Student: The target is an archaeal polyketide cyclase, possibly a single domain of it: MPKLERTIDIAASQDKVWQIIDDDDNYPKWNIVVNEVTKLGEGNYFFKTNVGDITSTRIETNAPESLAATQEGSPMTSLGYILKPKGDIIEATIWTEFDDANQETILGIAGEMLLKSLKKYAEHLESGGNPDEFNKK

The starting nanobody, numbered sequentially along its chain, is: EVQLVESGGGVVQPGGSLRLSCAASGFTSPNDGVYWYRQAAGIERELIATILLQVYIKYVDSVKGRFTISRDNSENTMYLQMNSLRAEDTGLYYCARQQFRKGGPVYWGQGTLVTVSS

The two are predicted to dock like this:
């Protein structure tokens, strides 16, 4: 199964970034792909997204370092984040597994886009920004 | 099937400008990934500009500030505005489009040649 990863530096605390990625109920606020969310149960979420409807099932949670989920209906069949402290900032890695090798280019770009989305929101909050004033676009 | 047709290539002096167009026929979506690639002789095709989800725009460093990718969803056309052209920009330019969904295919144009020479 093909796999890729992308990495970005985020100028925010590890705990703040962790709370963002671990809180699936709030994904529509910051995640540019996710438009609506419905909790189906513990670790089990339904997302309406720009790529169609996705059922996400959390399969790994190692707070505050890493998490992973399977994504039924997504071109990214599984997705995870890894957070590593890097001095005063965080190195955030997104990885995905996918079954269509022809999508590697677009999924690599999508991973970068998702990391930039996370970075923008995390740094907005770190600077004292109001969540209700955030424009994820 | 989606078909892509590039136009706007040609011969231009260094420092000049060209605008490439890529017209799509068939069904497209504003959520598609839209791309420009270039290929110089003897080199692998290089991704130089991207729009994803209408909001994420990325350029390779060598074209930042000189090239602008854009799209017109009502006409199913995407563009590459190329300014301050250099000899190093000479090559075959391809547009490409991919549906951003599970199993989404990639469609390629045939390419349009850009030659930057004095």
């Amino acid at each position: 199964m093909p796999k890729l990863e992308r990495t970005i530096d985020i100028a925010a605390s590890q705990d703040k970034v962790w709370q963002i990625i671990d809180d699936d109920d709030n994904y529509p606020k910051w995640n540019i792909v996710v438009n609506e969310v419905t909790k189906l149960g513990e670790g089990n979420y339904f997302f309406k997204t720009n790529v169609g409807d996705i059922t996400s099932t959390r399969i790994e949670t190692n707070a505050p370092e890493s998490l992973a989920a399977t994504q039924e209906g997504s071109p990214m069949t599984s997705l995870g984040y890894i957070l590593k402290p890097k001095g005063d900032i965080i190195e955030a890695t997104i990885w995905t597994e996918f079954d269509d090798a022809n999508q590697e280019t677009i999924l690599g770009i999508a991973g970068e886009m998702l990391l930039k989305s996370l970075k923008k929101y995390a740094e907005h909050l770190e600077s004292g920004g109001n969540p209700d004033e955030f424009n994820k676009k | 099937e989606v078909q892509l047709v590039e136009s706007g290539g040609g011969v231009v002096q260094p420092g000049g400008s060209l605008r490439l167009s890529c017209a799509a026929s068939g069904f497209t979506s504003p959520n598609d990934g839209v791309y420009w690639y270039r290929q110089a002789a003897g080199i692998e095709r290089e991704l130089i500009a991207t729009i994803l989800l209408q909001v994420y725009i990325k350029y390779v460093d060598s074209v930042k500030g000189r090239f602008t990718i854009s799209r017109d969803n009502s006409e199913n056309t995407m563009y590459l505005q190329m300014n301050s052209l250099r000899a190093e920009d000479t090559g075959l330019y391809y547009c490409a489009r991919q549906q951003f969904r599970k199993g989404g295919p990639v469609y390629w144009g045939q390419g349009t040649l850009v030659t930057v020479s004095s």

All structures and outcomes here are computed predictions, so real binding may differ.

For the first trial, does the binder variant L52I/L53D at least match the starting design?

Tutor: No, its predicted binding falls far short. Binder Leu52 rests against target Ile106, Ile109, Ala110 and Met113, and Leu53 against Asn50 and Met113. The variant has no reliable pose. A reshaped side chain and a new charge may both suit this hydrophobic patch poorly.

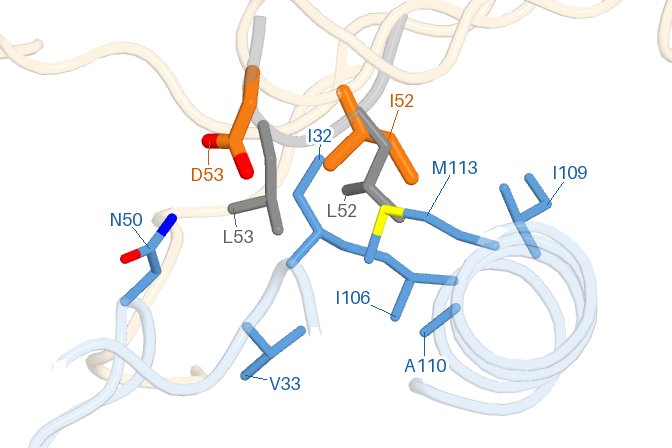
L52I/L53D is overlaid on the earlier pose by target Ile32, Val33, Asn50, Ile106, Ile109, Ala110 and Met113, with old side chains gray, new ones orange and target residues blue. Here and below, any dashes link polar atoms that lie close in one sampled model; a bond that most other predictions lack is treated as absent in the text.

Student: What does N31L/R101Y do to binding?

Tutor: A large predicted decline. Binder Asn31 hydrogen-bonds to the backbone of target Asn50, and binder Arg101 makes a backbone hydrogen bond to target Gln103. The variant cannot be placed with confidence. Leucine's side chain cannot hydrogen-bond, which may contribute.

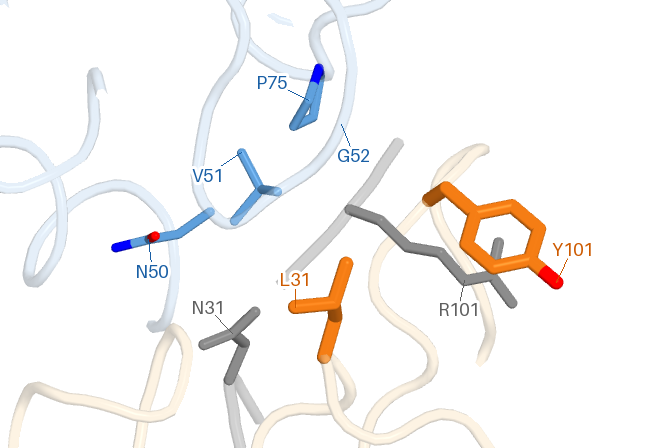
N31L/R101Y is shown with target Asn50, Val51, Gly52 and Pro75.

Student: True or false: G33A/Y56H would favor binding.

Tutor: True, as modelled, and it becomes the baseline. Binder Gly33 has no steady contact, whereas alanine's methyl group reaches target Ile106, which binder Tyr35 now loses. Binder His56 keeps tyrosine's contacts with target Met113 and Lys116 but drops Ile109. This trial alone cannot separate the two mutations.

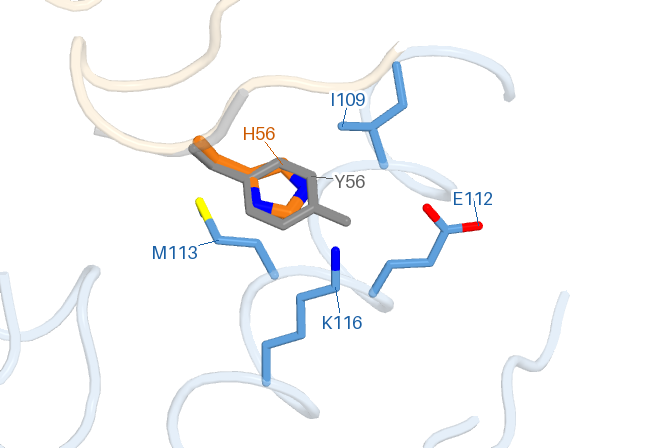
Y56H is shown with target Ile109, Glu112, Met113 and Lys116.

Student: How does predicted affinity change with Y35F/F100Q?

Tutor: It falls sharply. Binder Tyr35 only grazes the target, but Phe100 lies against target Val51, Ile106 and Ala110. No dependable pose emerges afterward. Polar glutamine probably suits that greasy surface poorly, though losing the tyrosine hydroxyl could also matter.

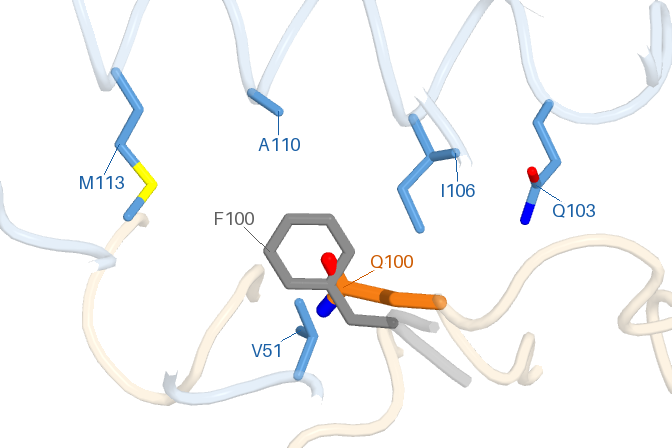
F100Q is shown with target Val51, Gln103, Ile106, Ala110 and Met113.

Student: Does N31Y/Q98L give the target a stronger partner than the baseline?

Tutor: No, a much weaker one is predicted. Here binder Asn31 only brushes target Asn50, while binder Gln98 contacts target Ile106 and hydrogen-bonds to the Asn102 backbone. The variant's placement is uncertain. Leucine cannot supply that bond, and tyrosine may be too bulky.

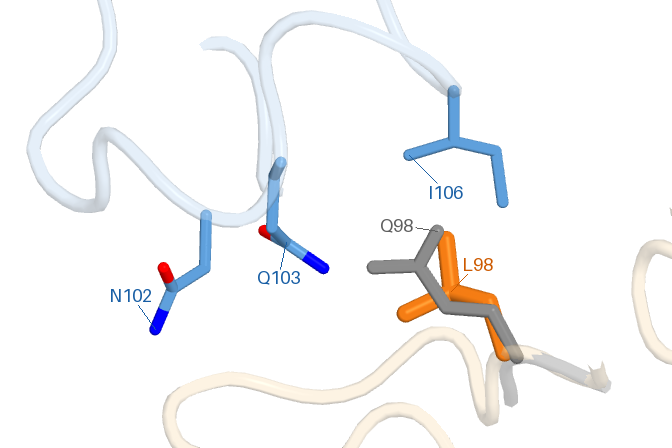
Q98L is overlaid on the earlier pose by target Asn102, Gln103 and Ile106.

Student: Up, down or flat: binding after H56Y?

Tutor: Up, in the prediction, making this the baseline. Binder Tyr56 regains target Ile109 while keeping Met113 and Lys116, probably because its larger ring covers more of the helix. Only G33A now differs from the start, so alanine earns credit for the net gain.

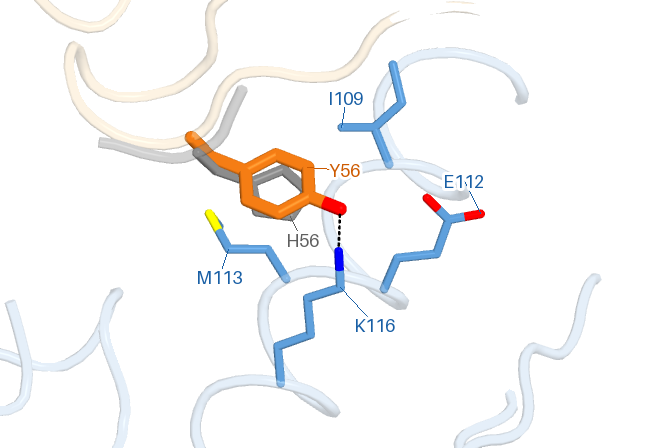
H56Y is shown with target Ile109, Glu112, Met113 and Lys116.

Student: I need a binder at least as good as the baseline. Does Q99S/R101Y clear that bar?

Tutor: Yes, it roughly matches it in predicted binding, but is not carried forward. Binder position 99 still skims target Gln103 and Ile106. Binder Tyr101 keeps the backbone bond to Gln103, which need not depend on the side chain. That tolerance casts suspicion on N31L in the earlier pair.

Elsewhere, binder Tyr35 gains target Thr105, and Phe100 gains Leu107 and a backbone bond to Gln103. Binder Leu53 and Lys102 lose target Asn50 and Ser74, respectively.

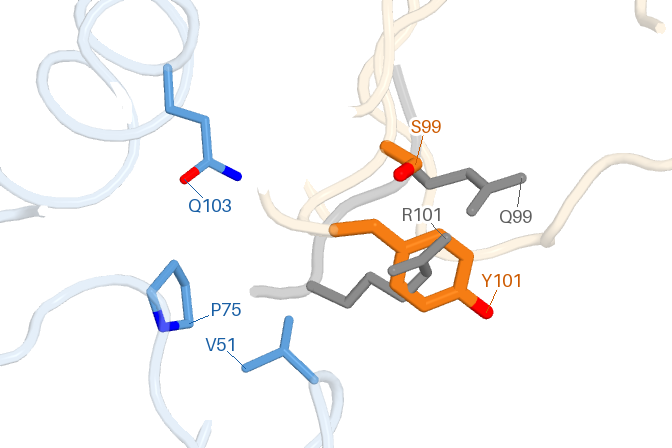
Q99S/R101Y is shown with target Val51, Pro75 and Gln103.

Student: Briefly, what is the binding consequence of K102L/G103N?

Tutor: Essentially none is predicted, so the baseline stays. Binder Lys102 contacts target Ser74 and Pro75 and forms a salt bridge with Asp99, whereas leucine merely brushes the Gly73 to Pro75 loop. Binder position 103 hardly meets the target either way. The salt bridge thus appears dispensable here.

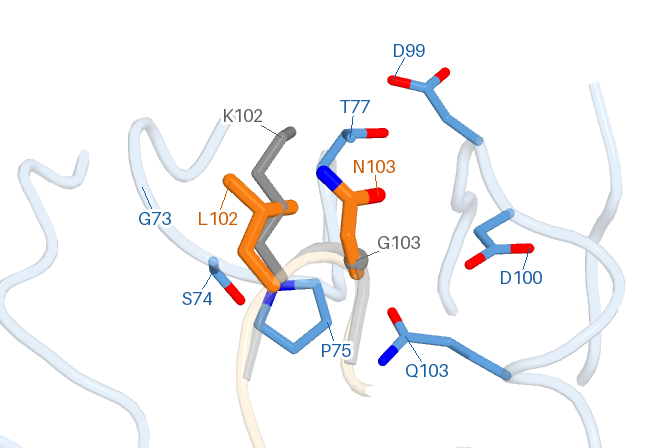
K102L/G103N is shown with target Gly73, Ser74, Pro75, Thr77, Asp99, Asp100 and Gln103.

Student: True or false: N31H/T50W would favor binding over the baseline.

Tutor: False; it is expected to disfavor binding strongly. Binder His31 touches target Asn50 without asparagine's hydrogen bond. Binder Trp50 contacts target Ile109 as threonine does, but binder Arg101 loses its bond to Gln103. The two missing bonds, or tryptophan's bulk, may be responsible.

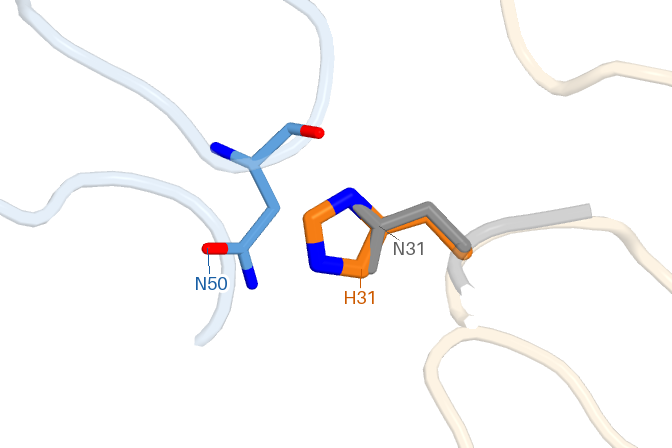
N31H is shown with target Asn50.

Student: What happens to predicted affinity with Q99S/G104L?

Tutor: It rises, and both mutations join the baseline. Binder Ser99 skims the target as glutamine does, and Leu104 has no steady contact where glycine grazes target Gln103. Binder Tyr35 gains target Thr105, Phe100 gains Leu107 and a backbone bond to Gln103, and Lys102 loses Ser74. The same gains accompany Q99S/R101Y without benefit, so the contacts do not fully explain this result.

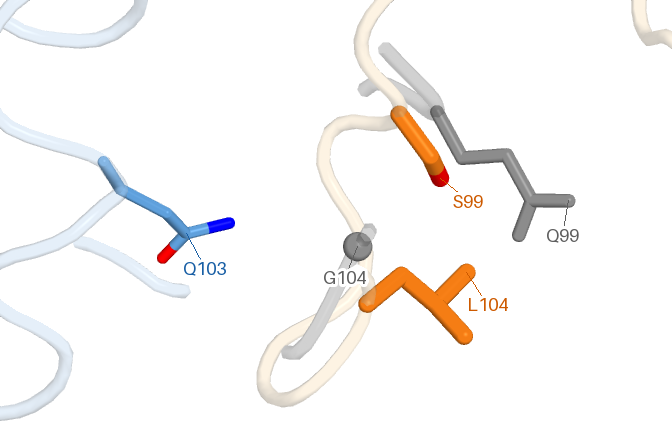
Q99S/G104L is shown with target Gln103.

Student: Would A33V/K102Y make a stronger partner for the target?

Tutor: No, a far weaker one, as modelled. Binder Val33 still meets target Ile106. Binder Tyr102 keeps target Pro75 but trades the Asp99 salt bridge for contact with Ser74 and a bond to its backbone. Although binder Tyr56 gains a hydrogen bond to target Glu112, Thr50 loses Ile109, and Leu52 loses Ile106 and Ala110. Branched valine may push these binder residues off the helix, but the new tyrosine could share the blame.

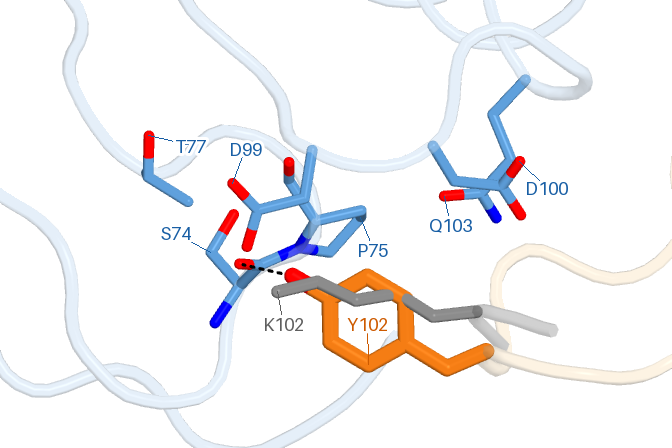
K102Y is shown with target Ser74, Pro75, Thr77, Asp99, Asp100 and Gln103.

Student: Is binding up, down or flat after S99F?

Tutor: About flat, by prediction, so serine stays. Where serine only skims the target, binder Phe99 makes a backbone bond to target Gln103, but binder Phe100 loses its own. Binder Lys102 also reaches target Asp100. One bond seems simply to replace another.

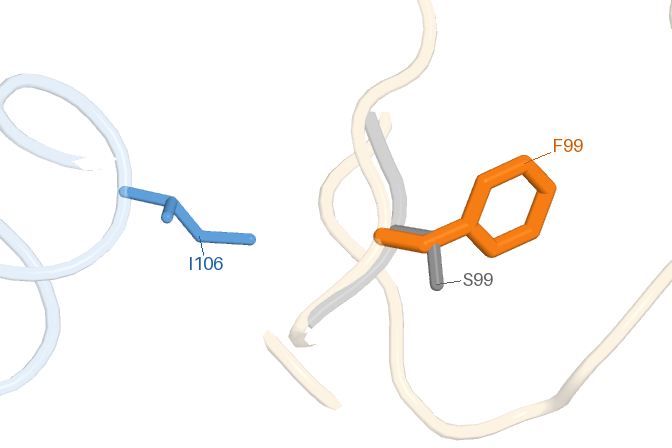
S99F is shown with target Ile106.

Student: Is Y56H/K102T at least as good as the baseline?

Tutor: No, predicted binding falls far short. The mutations remove binder Tyr56 from target Ile109, Met113 and Lys116, and binder Lys102 from Pro75 and Asp99, leaving no trustworthy pose. Histidine already trails tyrosine at 56, but threonine's share is unknown.

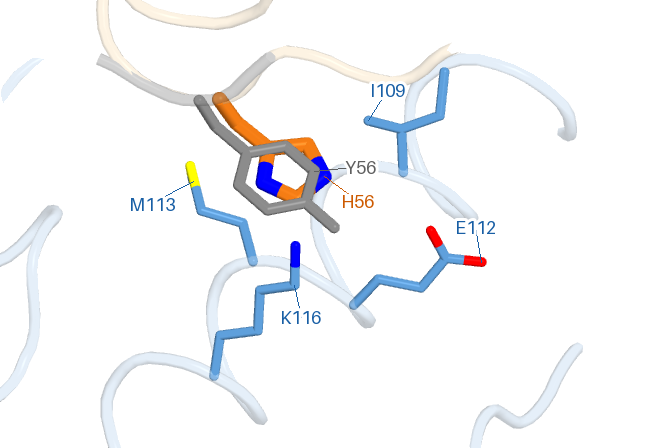
Y56H is drawn beside target Ile109, Glu112, Met113 and Lys116.

Student: What is the predicted effect of Y56D?

Tutor: Decline. Binder Asp56 keeps target Met113 and forms a salt bridge with Lys116, but loses Ile109. A charge pair apparently cannot make up for the ring's hydrophobic coverage.

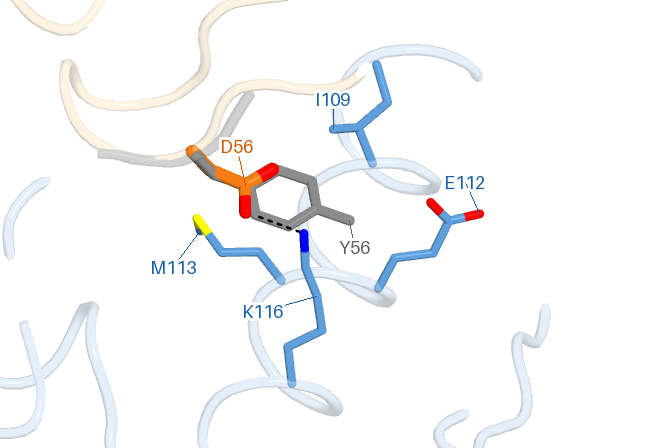
Y56D is shown with target Ile109, Glu112, Met113 and Lys116.

Student: True or false: N31R/T50R would improve binding.

Tutor: False; predicted binding is much weaker. In the baseline, binder Asn31 bonds to the target's Asn50 backbone and binder Thr50 sits against Ile109. The variant has no convincing pose. Long, charged arginines plausibly fit poorly in place of a short polar link and a hydrophobic contact.

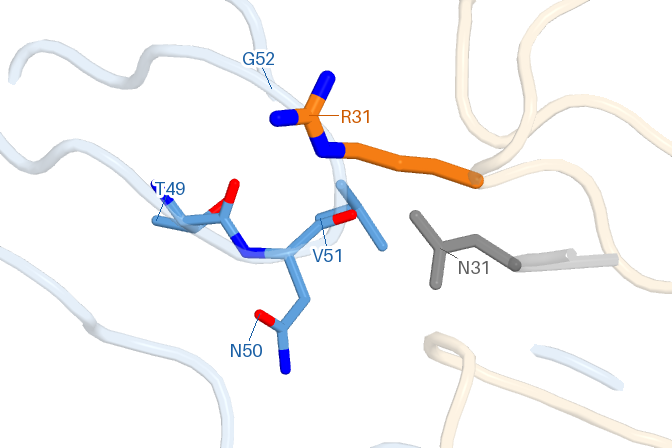
N31R is shown with target Thr49, Asn50, Val51 and Gly52.

Student: Which design is best overall?

Tutor: G33A/Q99S/G104L, with a confidently modelled interface and far better predicted binding than the start: EVQLVESGGGVVQPGGSLRLSCAASGFTSPNDAVYWYRQAAGIERELIATILLQVYIKYVDSVKGRFTISRDNSENTMYLQMNSLRAEDTGLYYCARQSFRKGLPVYWGQGTLVTVSS

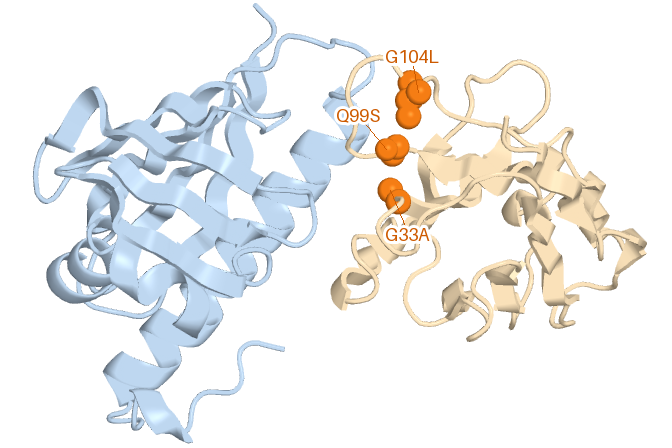
The final complex shows the target in pale blue and the binder in pale orange, with the G33A/Q99S/G104L side chains as orange spheres.

Student: What does this target want from a binder?

Tutor: The predictions favor hydrophobic coverage of the target's helical Ile106, Ile109, Ala110 and Met113. The binder supplies it with a small alanine at 33, compact Thr50, leucines at 52 and 53, and aromatic Tyr56 and Phe100. Around these, binder Asn31 and Gln98 offer amides to the target backbone, and Lys58 pairs with target Glu112.

The evidence is cleanest for Ala33 and Tyr56, since most other preferences rest on paired mutations. Binder Ser99 and Leu104 are favored together, while positions 99 and 101 to 103 tolerate some substitutions. The predictions argue against histidine or aspartate at 56 and, less directly, against replacing Asn31, adding bulk at 33 or 50, or putting polar or charged groups on the hydrophobic patch.